# Fitting a nanobody to EspC

How does a protein grip a surface that mixes charged, polar and oily groups? This site on EspC, a virulence factor exported by type VII secretion, is mostly helical, with acidic side chains lying near a leucine and a proline. Covering any polar group displaces water, a cost that new interactions must repay.

The EspC target sequence: MLEEKLDTLSQMMAQHMARPFPPGFRGLNIEDEDMVMLDADAYGWATRVLKGPLSAQYRSGLAQLTLACERVLPAIDDQYAAQYYEHVHDMVVLAAEIESLREK

The starting binder, a 117-residue nanobody: QVQLVESGGGLVQAGGSLRLSCAASGIDISLYSMAWYRQDPGKQRALVARIYSFGVTKYDDSVKGRFTISRDNAKNTVHLQMNSLKPEDTAVYYCNAYYSAPGVEYWGQGTQVTVSS

Co-folded model of the target and the binder:
Amino acid sequence: MLEEKLDTLSQMMAQHMARPFPPGFRGLNIEDEDMVMLDADAYGWATRVLKGPLSAQYRSGLAQLTLACERVLPAIDDQYAAQYYEHVHDMVVLAAEIESLREK
Amino acid sequence: QVQLVESGGGLVQAGGSLRLSCAASGIDISLYSMAWYRQDPGKQRALVARIYSFGVTKYDDSVKGRFTISRDNAKNTVHLQMNSLKPEDTAVYYCNAYYSAPGVEYWGQGTQVTVSS
Repeated sequence: MLEEKLDTLSQMMAQHMARPFPPGFRGLNIEDEDMVMLDADAYGWATRVLKGPLSAQYRSGLAQLTLACERVLPAIDDQYAAQYYEHVHDMVVLAAEIESLREK
Repeated sequence: QVQLVESGGGLVQAGGSLRLSCAASGIDISLYSMAWYRQDPGKQRALVARIYSFGVTKYDDSVKGRFTISRDNAKNTVHLQMNSLKPEDTAVYYCNAYYSAPGVEYWGQGTQVTVSS
């Protein structure tokens, strides 16, 4: 259950790294989010979750990332970029789900 | 084998309404971003409306306020309520499903919408 979700997250992160960053998104802000930083933060938090449980103070960071992804996605017009950030969102959601299971 | 089957298209007078349905099999749409695209002859398919797995919607500017996309995960269906139809809404409408891991996309066969003046 938990181990299966960790394996899935690891696979999603590998898939993410294989995708080129969307052309034209360096330096772009959407809905007050720096698109490079959103990507980097999501990857960094997912990496931390793969290494072990987060402390309670850091779990709010995953929730904030989820909300940021959900705010920016409808404003992305480019289909490739939209799919790229949908994958980012799904990684963050799975990471948050893993942390929720660890609290039990 | 994934299938998306559209229905609800047809001929309608300008100002009228249609409700398109997309029945999915072989996938659980709760994990998918679902969308409706339209295609005019000789052109690429264009996004009309999208509903993400998390429930947020996105619309092409030309249909905002007139069309509503919705999903029913329990019935594994997606709908497009099309109100205040105009002749320029005439097109073939396609259901689309996208799942980010592993980045897979599925398409229906399309349903014709024809709006007469």

Every structure and binding effect here is a computed prediction, not an experimental measurement. Numbering runs sequentially along each chain, without an antibody scheme, and the binder's three variable loops are CDR1, CDR2 and CDR3. Each mutant carries replacements in the binder and is compared with the incumbent, the best design so far.

## S100→R and P102→Y

Problem: Would S100→R with P102→Y, both in CDR3, be preferred over the starting design?

Solution: No, the starting design is predicted to bind better. Binder S100 hydrogen-bonds to target D90 and, through its backbone, to target H87, while P102 only grazes target Q15. The mutant has no reliable docked model. Arginine could pair with an aspartate but may be too long here, though either replacement could be responsible.

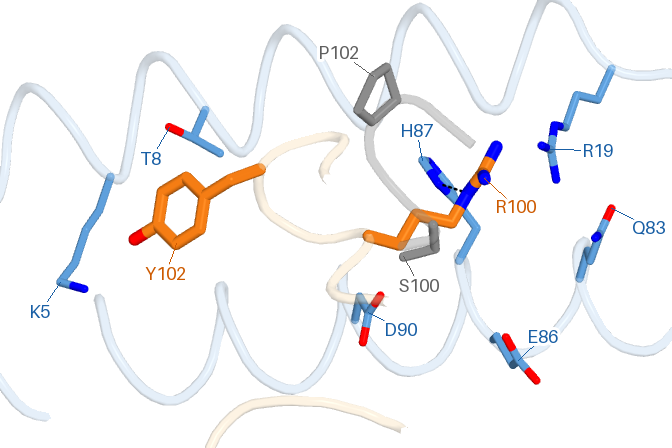
S100→R and P102→Y near target Q83, E86, H87 and D90, with old side chains gray, new ones orange and target residues blue. In every panel, a dashed line is a polar contact in that particular model; only those that persist from model to model count as bonds in the text.

## S33→R and V56→I

Problem: What are S33→R in CDR1 and V56→I in CDR2 likely to do to binding?

Solution: Likely diminish it. Binder S33 sits just within reach of target E86, and V56 rests on target P74. Both replacements add bulk, so crowding is plausible, but the mutant's placement is too uncertain to tell.

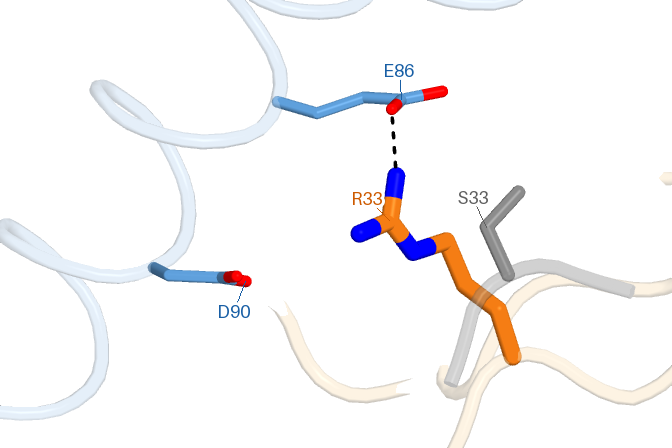
S33→R beside target E86 and D90.

## Y52→I and S100→K

Problem: Would Y52→I in CDR2 with S100→K in CDR3 change how the binder holds EspC?

Solution: Yes, the predicted hold is weaker. The mutant gives up the ring that lies against target E86 and the small serine that bonds to target D90. No trustworthy complex emerges, and the two effects cannot be separated.

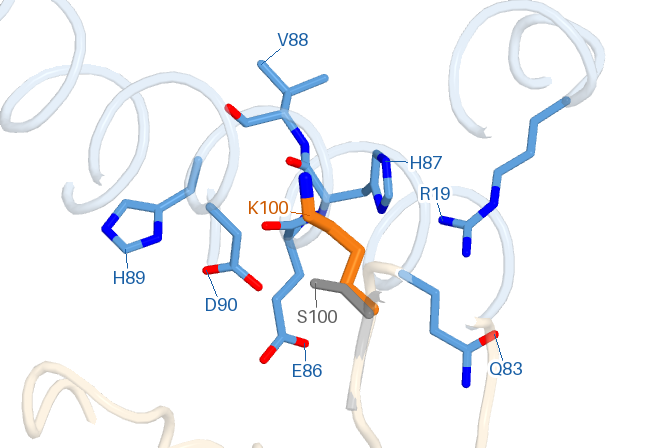
S100→K near target E86, H87 and D90, with the mutant laid onto the earlier design's pose.

## V56→G

Problem: Could V56→G in CDR2 strengthen binding?

Solution: Yes, it likely does, and this mutant becomes the incumbent. Valine leans on target P74, whereas glycine hardly reaches it, so the contacts don't explain the gain. Glycine's backbone freedom, or the removal of a branched side chain, may let the loop settle more comfortably.

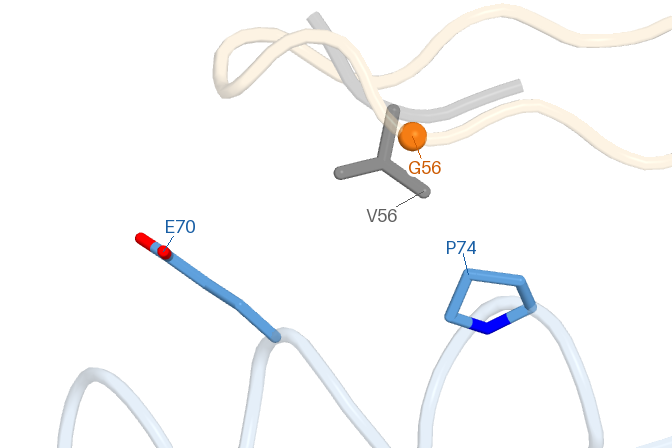
V56→G near target E70 and P74.

## S33→T and S53→K

Problem: Would S33→T in CDR1 with S53→K in CDR2 hurt how the binder sticks?

Solution: No, the pair should help, and both are carried forward. In the incumbent, S33 hydrogen-bonds to target E86, and threonine keeps that bond. S53 only brushes target H89, but the longer, positive lysine forms a salt bridge with target D90. Elsewhere, binder framework residue Y37 gains a hydrogen bond to target Q79, and binder K58 settles against target D77. The salt bridge is an appealing explanation, though neither replacement is tested alone.

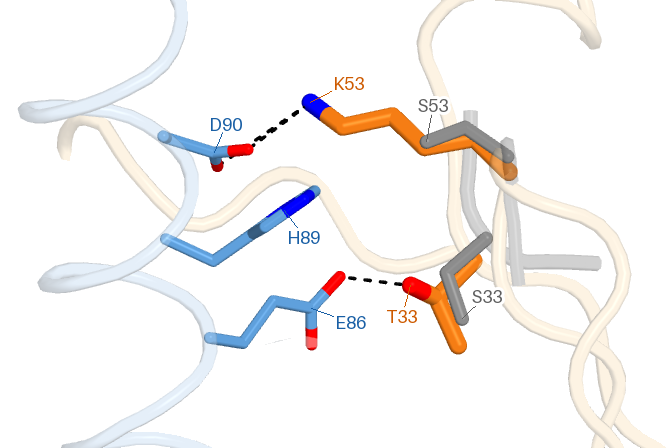
S33→T and S53→K with target E86, H89 and D90.

## T33→S and A101→S

Problem: Is T33→S in CDR1 with A101→S in CDR3 an upgrade?

Solution: No, it is predicted to be a sideways move, so the incumbent stays. Position 33 loses its hydrogen bond to target E86, while S101 keeps alanine's contact with target M12 and adds a hydrogen bond to target Q15. Binder Y37 loses its bond to target Q79, and binder K58 shifts toward target P74. Gains and losses may cancel.

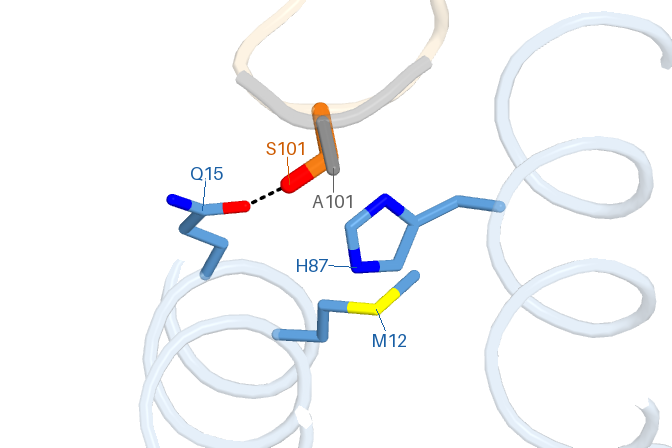
A101→S beside target M12, Q15 and H87.

## Y52→F and Y98→W

Problem: Would Y52→F in CDR2 with Y98→W in CDR3 be favored over the incumbent?

Solution: No, the incumbent is expected to bind better. Here Y52 hydrogen-bonds to the backbone of target L73 and touches L73 and E86. Phenylalanine, lacking the hydroxyl, loses the bond and the E86 contact, lying against L73 and P74 instead. W98 covers target Q83 and E86 as tyrosine does. The changed contacts point toward position 52, but the larger tryptophan may contribute.

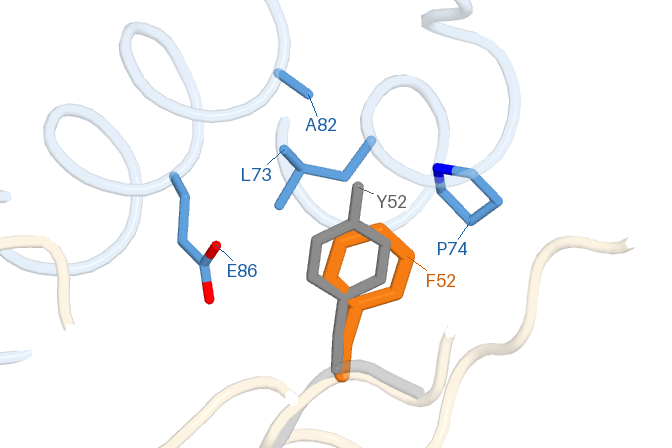
Y52→F among target L73, P74, A82 and E86.

## A101→P

Problem: How is A101→P in CDR3 likely to affect binding?

Solution: It likely diminishes it. Proline retains alanine's contact with target M12 and adds one with H87, but binder S100 loses its hydrogen bonds to target H87 and D90. Proline restricts the backbone, and placing it directly before P102 may hold the loop in an awkward shape.

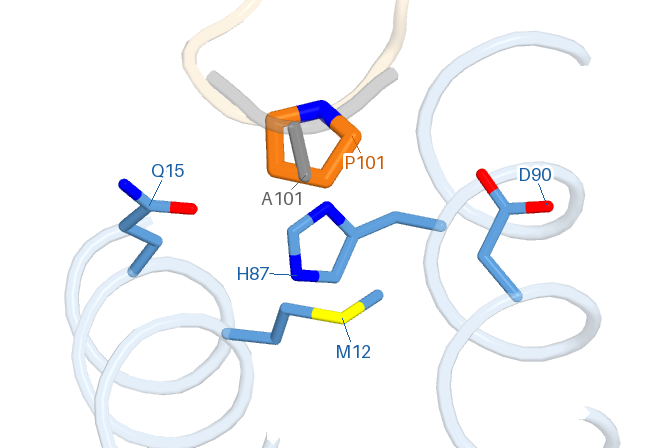
A101→P near target M12, Q15, H87 and D90.

## Y52→W and G56→I

Problem: Would Y52→W with G56→I, both in CDR2, make the binder hold differently?

Solution: Yes, far more weakly in the prediction. Tryptophan touches target L73 and P74 but loses tyrosine's backbone hydrogen bond and E86 contact. Isoleucine presses on P74, which glycine only skims, while binder F54 loses touch with it. Binder K58 gains a bond to the target I76 backbone, but Y37 loses its bond to target Q79. Two larger side chains may overcrowd the area around P74.

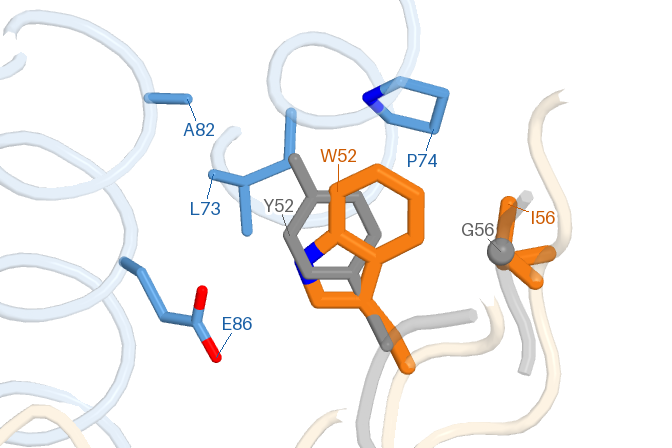
Y52→W and G56→I around target L73, P74, A82 and E86.

## R50→Y

Problem: Could R50→Y in CDR2 boost binding?

Solution: No, it likely reduces binding sharply. Binder R50 hydrogen-bonds to target Q79, and with tyrosine there the complex cannot be modelled with confidence. A rigid, neutral ring probably cannot match arginine's flexible reach or its positive charge near an acidic surface.

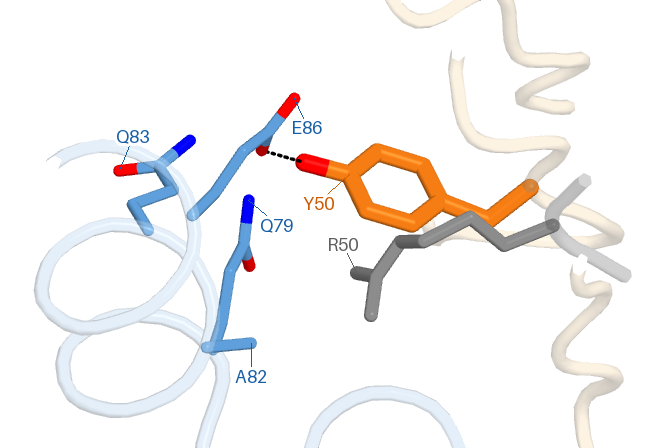
R50→Y near target Q79, A82, Q83 and E86.

## K53→H

Problem: Would K53→H in CDR2 hurt the binder's grip?

Solution: No, it likely has no real effect, and lysine stays. Histidine trades the salt bridge with target D90 for a hydrogen bond and close contact with the same residue, suggesting that a polar partner is enough without a full charge. Binder Y52 also loses its bond to the target L73 backbone, so that bond appears dispensable here.

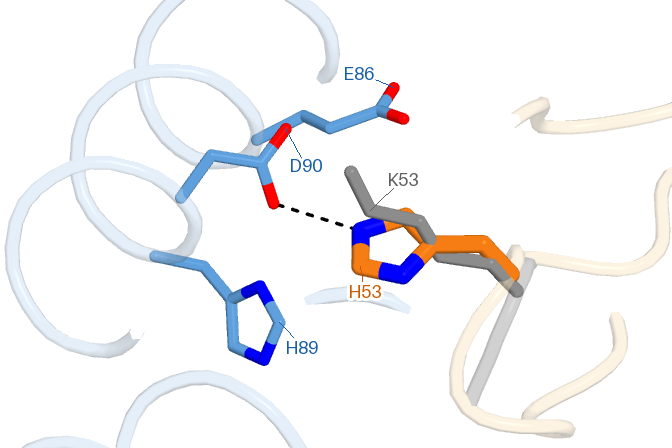
K53→H beside target E86, H89 and D90.

## Y52→F and E105→R

Problem: Is Y52→F in CDR2 with E105→R in CDR3 an upgrade?

Solution: No, it is a large predicted downgrade, with no dependable binding pose. The mutant removes the hydroxyl that bonds to target L73 and reverses the charge of E105, which only skirts target Q83. The earlier F52 mutant still docks, hinting that arginine adds to the damage, but neither replacement is isolated.

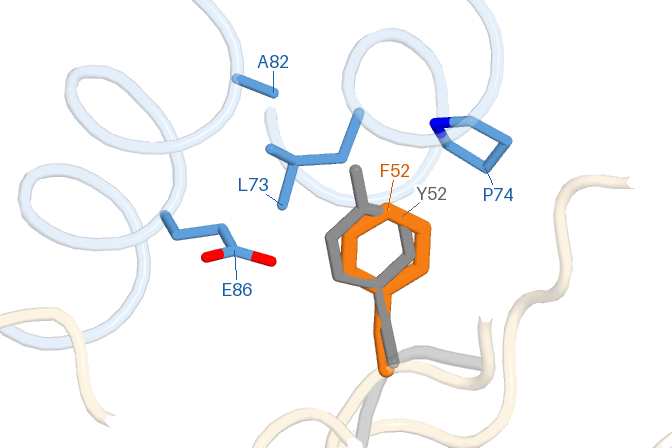
Y52→F with target L73, P74, A82 and E86.

## A101→P and P102→T

Problem: Would A101→P with P102→T, both in CDR3, be preferred over the incumbent?

Solution: Yes, it is predicted to bind far better and becomes the incumbent. Position 101 moves from target M12 to lie against D90, and position 102 goes from grazing target Q15 to making no lasting contact. Binder S100 keeps both hydrogen bonds, though it packs less against target H87, and binder F54 leaves target H89.

Since A101→P alone scores as a predicted loss, P102→T makes the difference in this context, although it is never tested without P101. Shifting the proline one place, instead of having two in a row, may give the loop a better shape.

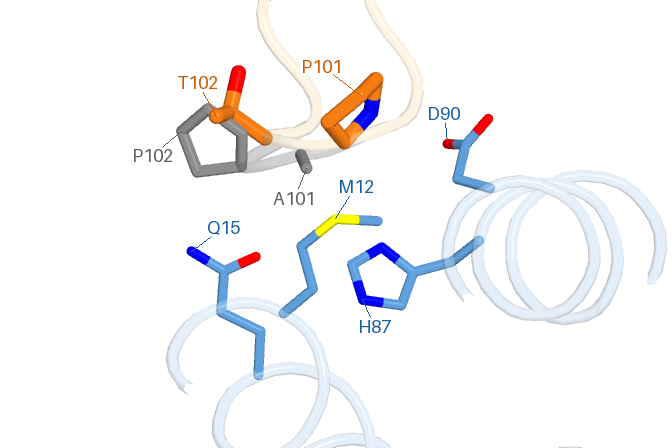
A101→P and P102→T near target M12, Q15, H87 and D90.

## K53→P and Y98→L

Problem: What should K53→P in CDR2 with Y98→L in CDR3 do to binding?

Solution: Likely diminish it greatly. Proline cannot supply lysine's salt bridge with target D90, and leucine lacks the broad ring that covers target Q83 and E86. The mutant finds no convincing placement, and either loss might account for that.

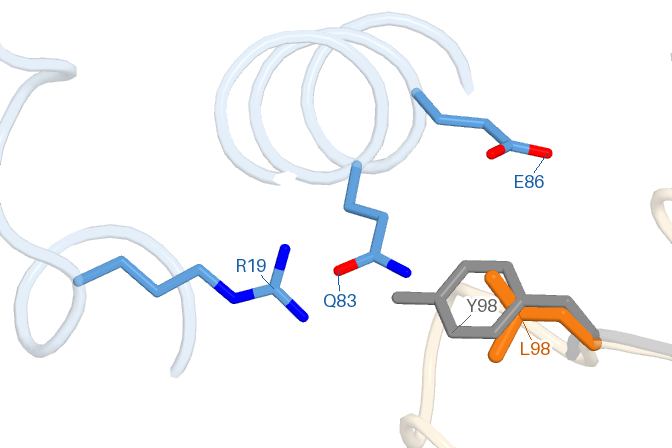
Y98→L near target R19, Q83 and E86, with the mutant laid onto the earlier design's pose.

## Y52→S and K58→I

Problem: Would Y52→S with K58→I, both in CDR2, alter the binder's hold?

Solution: Yes, it is modelled as much weaker, with no reliable complex. Serine is probably too short to span target L73 and E86 as tyrosine does, and isoleucine cannot form lysine's salt bridge with target D77. Their separate costs are unknown.

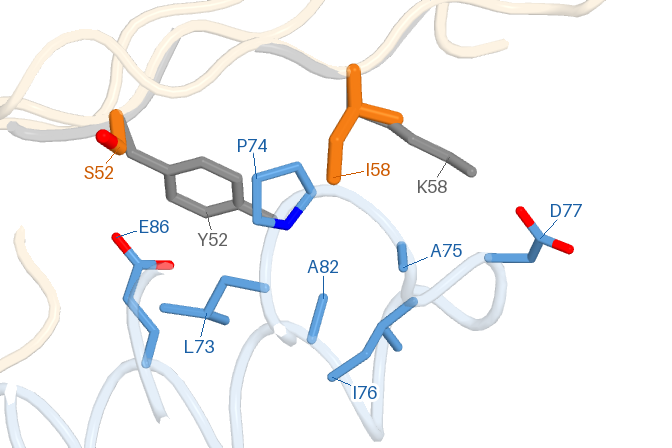
Y52→S and K58→I near target L73, D77 and E86, with the mutant laid onto the earlier design's pose.

## S100→K

Problem: Could S100→K in CDR3 tighten binding?

Solution: No, it likely loosens it severely, leaving the docking uncertain. Binder S100 nestles against target E86 while hydrogen-bonding to H87 and D90. Lysine's charge looks suited to those nearby acids, but the space probably fits only a small residue. That agrees with both earlier mutants carrying a long side chain here.

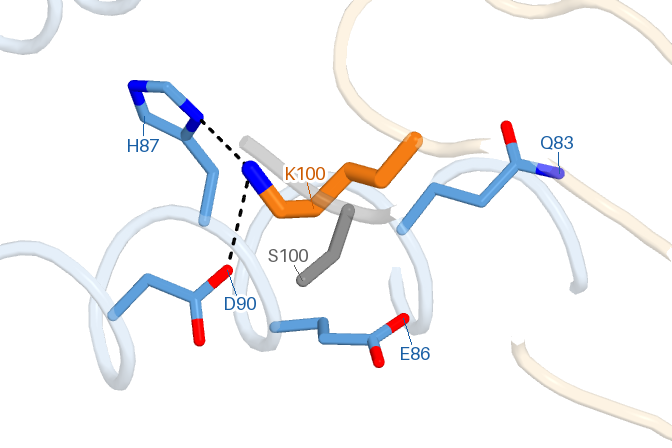
S100→K among target Q83, E86, H87 and D90.

## What EspC wants from a binder

The best design carries S33→T, S53→K, V56→G, A101→P and P102→T. It is predicted to bind far better than the start, with a confidently modelled interface.

Its sequence: QVQLVESGGGLVQAGGSLRLSCAASGIDISLYTMAWYRQDPGKQRALVARIYKFGGTKYDDSVKGRFTISRDNAKNTVHLQMNSLKPEDTAVYYCNAYYSPTGVEYWGQGTQVTVSS

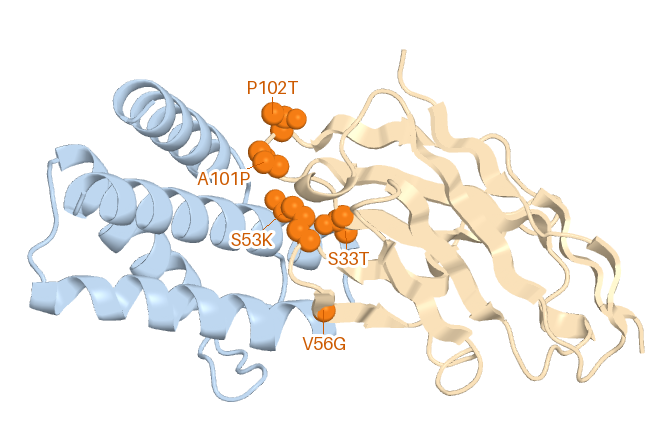
The whole final complex, with the target pale blue, the binder pale orange and side chains that differ from the start as orange spheres.

The predictions favor polar partners sized to reach the target's acids. Binder T33 hydrogen-bonds to target E86, binder K58 pairs with D77, and D90 accepts both the small S100 and a lysine or histidine at binder position 53. Target Q79 takes a hydrogen bond from binder Y37, and R50 is worth keeping too.

Aromatic rings supply much of the packing: binder Y52 on target L73 and E86, F54 on E70, L73 and P74, and Y98 on Q83 and E86. Every mutant that replaces Y52 fares worse, although each carries a second change. Loop shape also appears to matter, with glycine favored at binder position 56 and proline followed by threonine at 101 and 102.

In the binder, the predictions argue against long side chains at 100, branched ones at 56, tyrosine at 50 and consecutive prolines at 101 and 102. Positive charge seems to help on this acidic surface only where there is room for the side chain that carries it.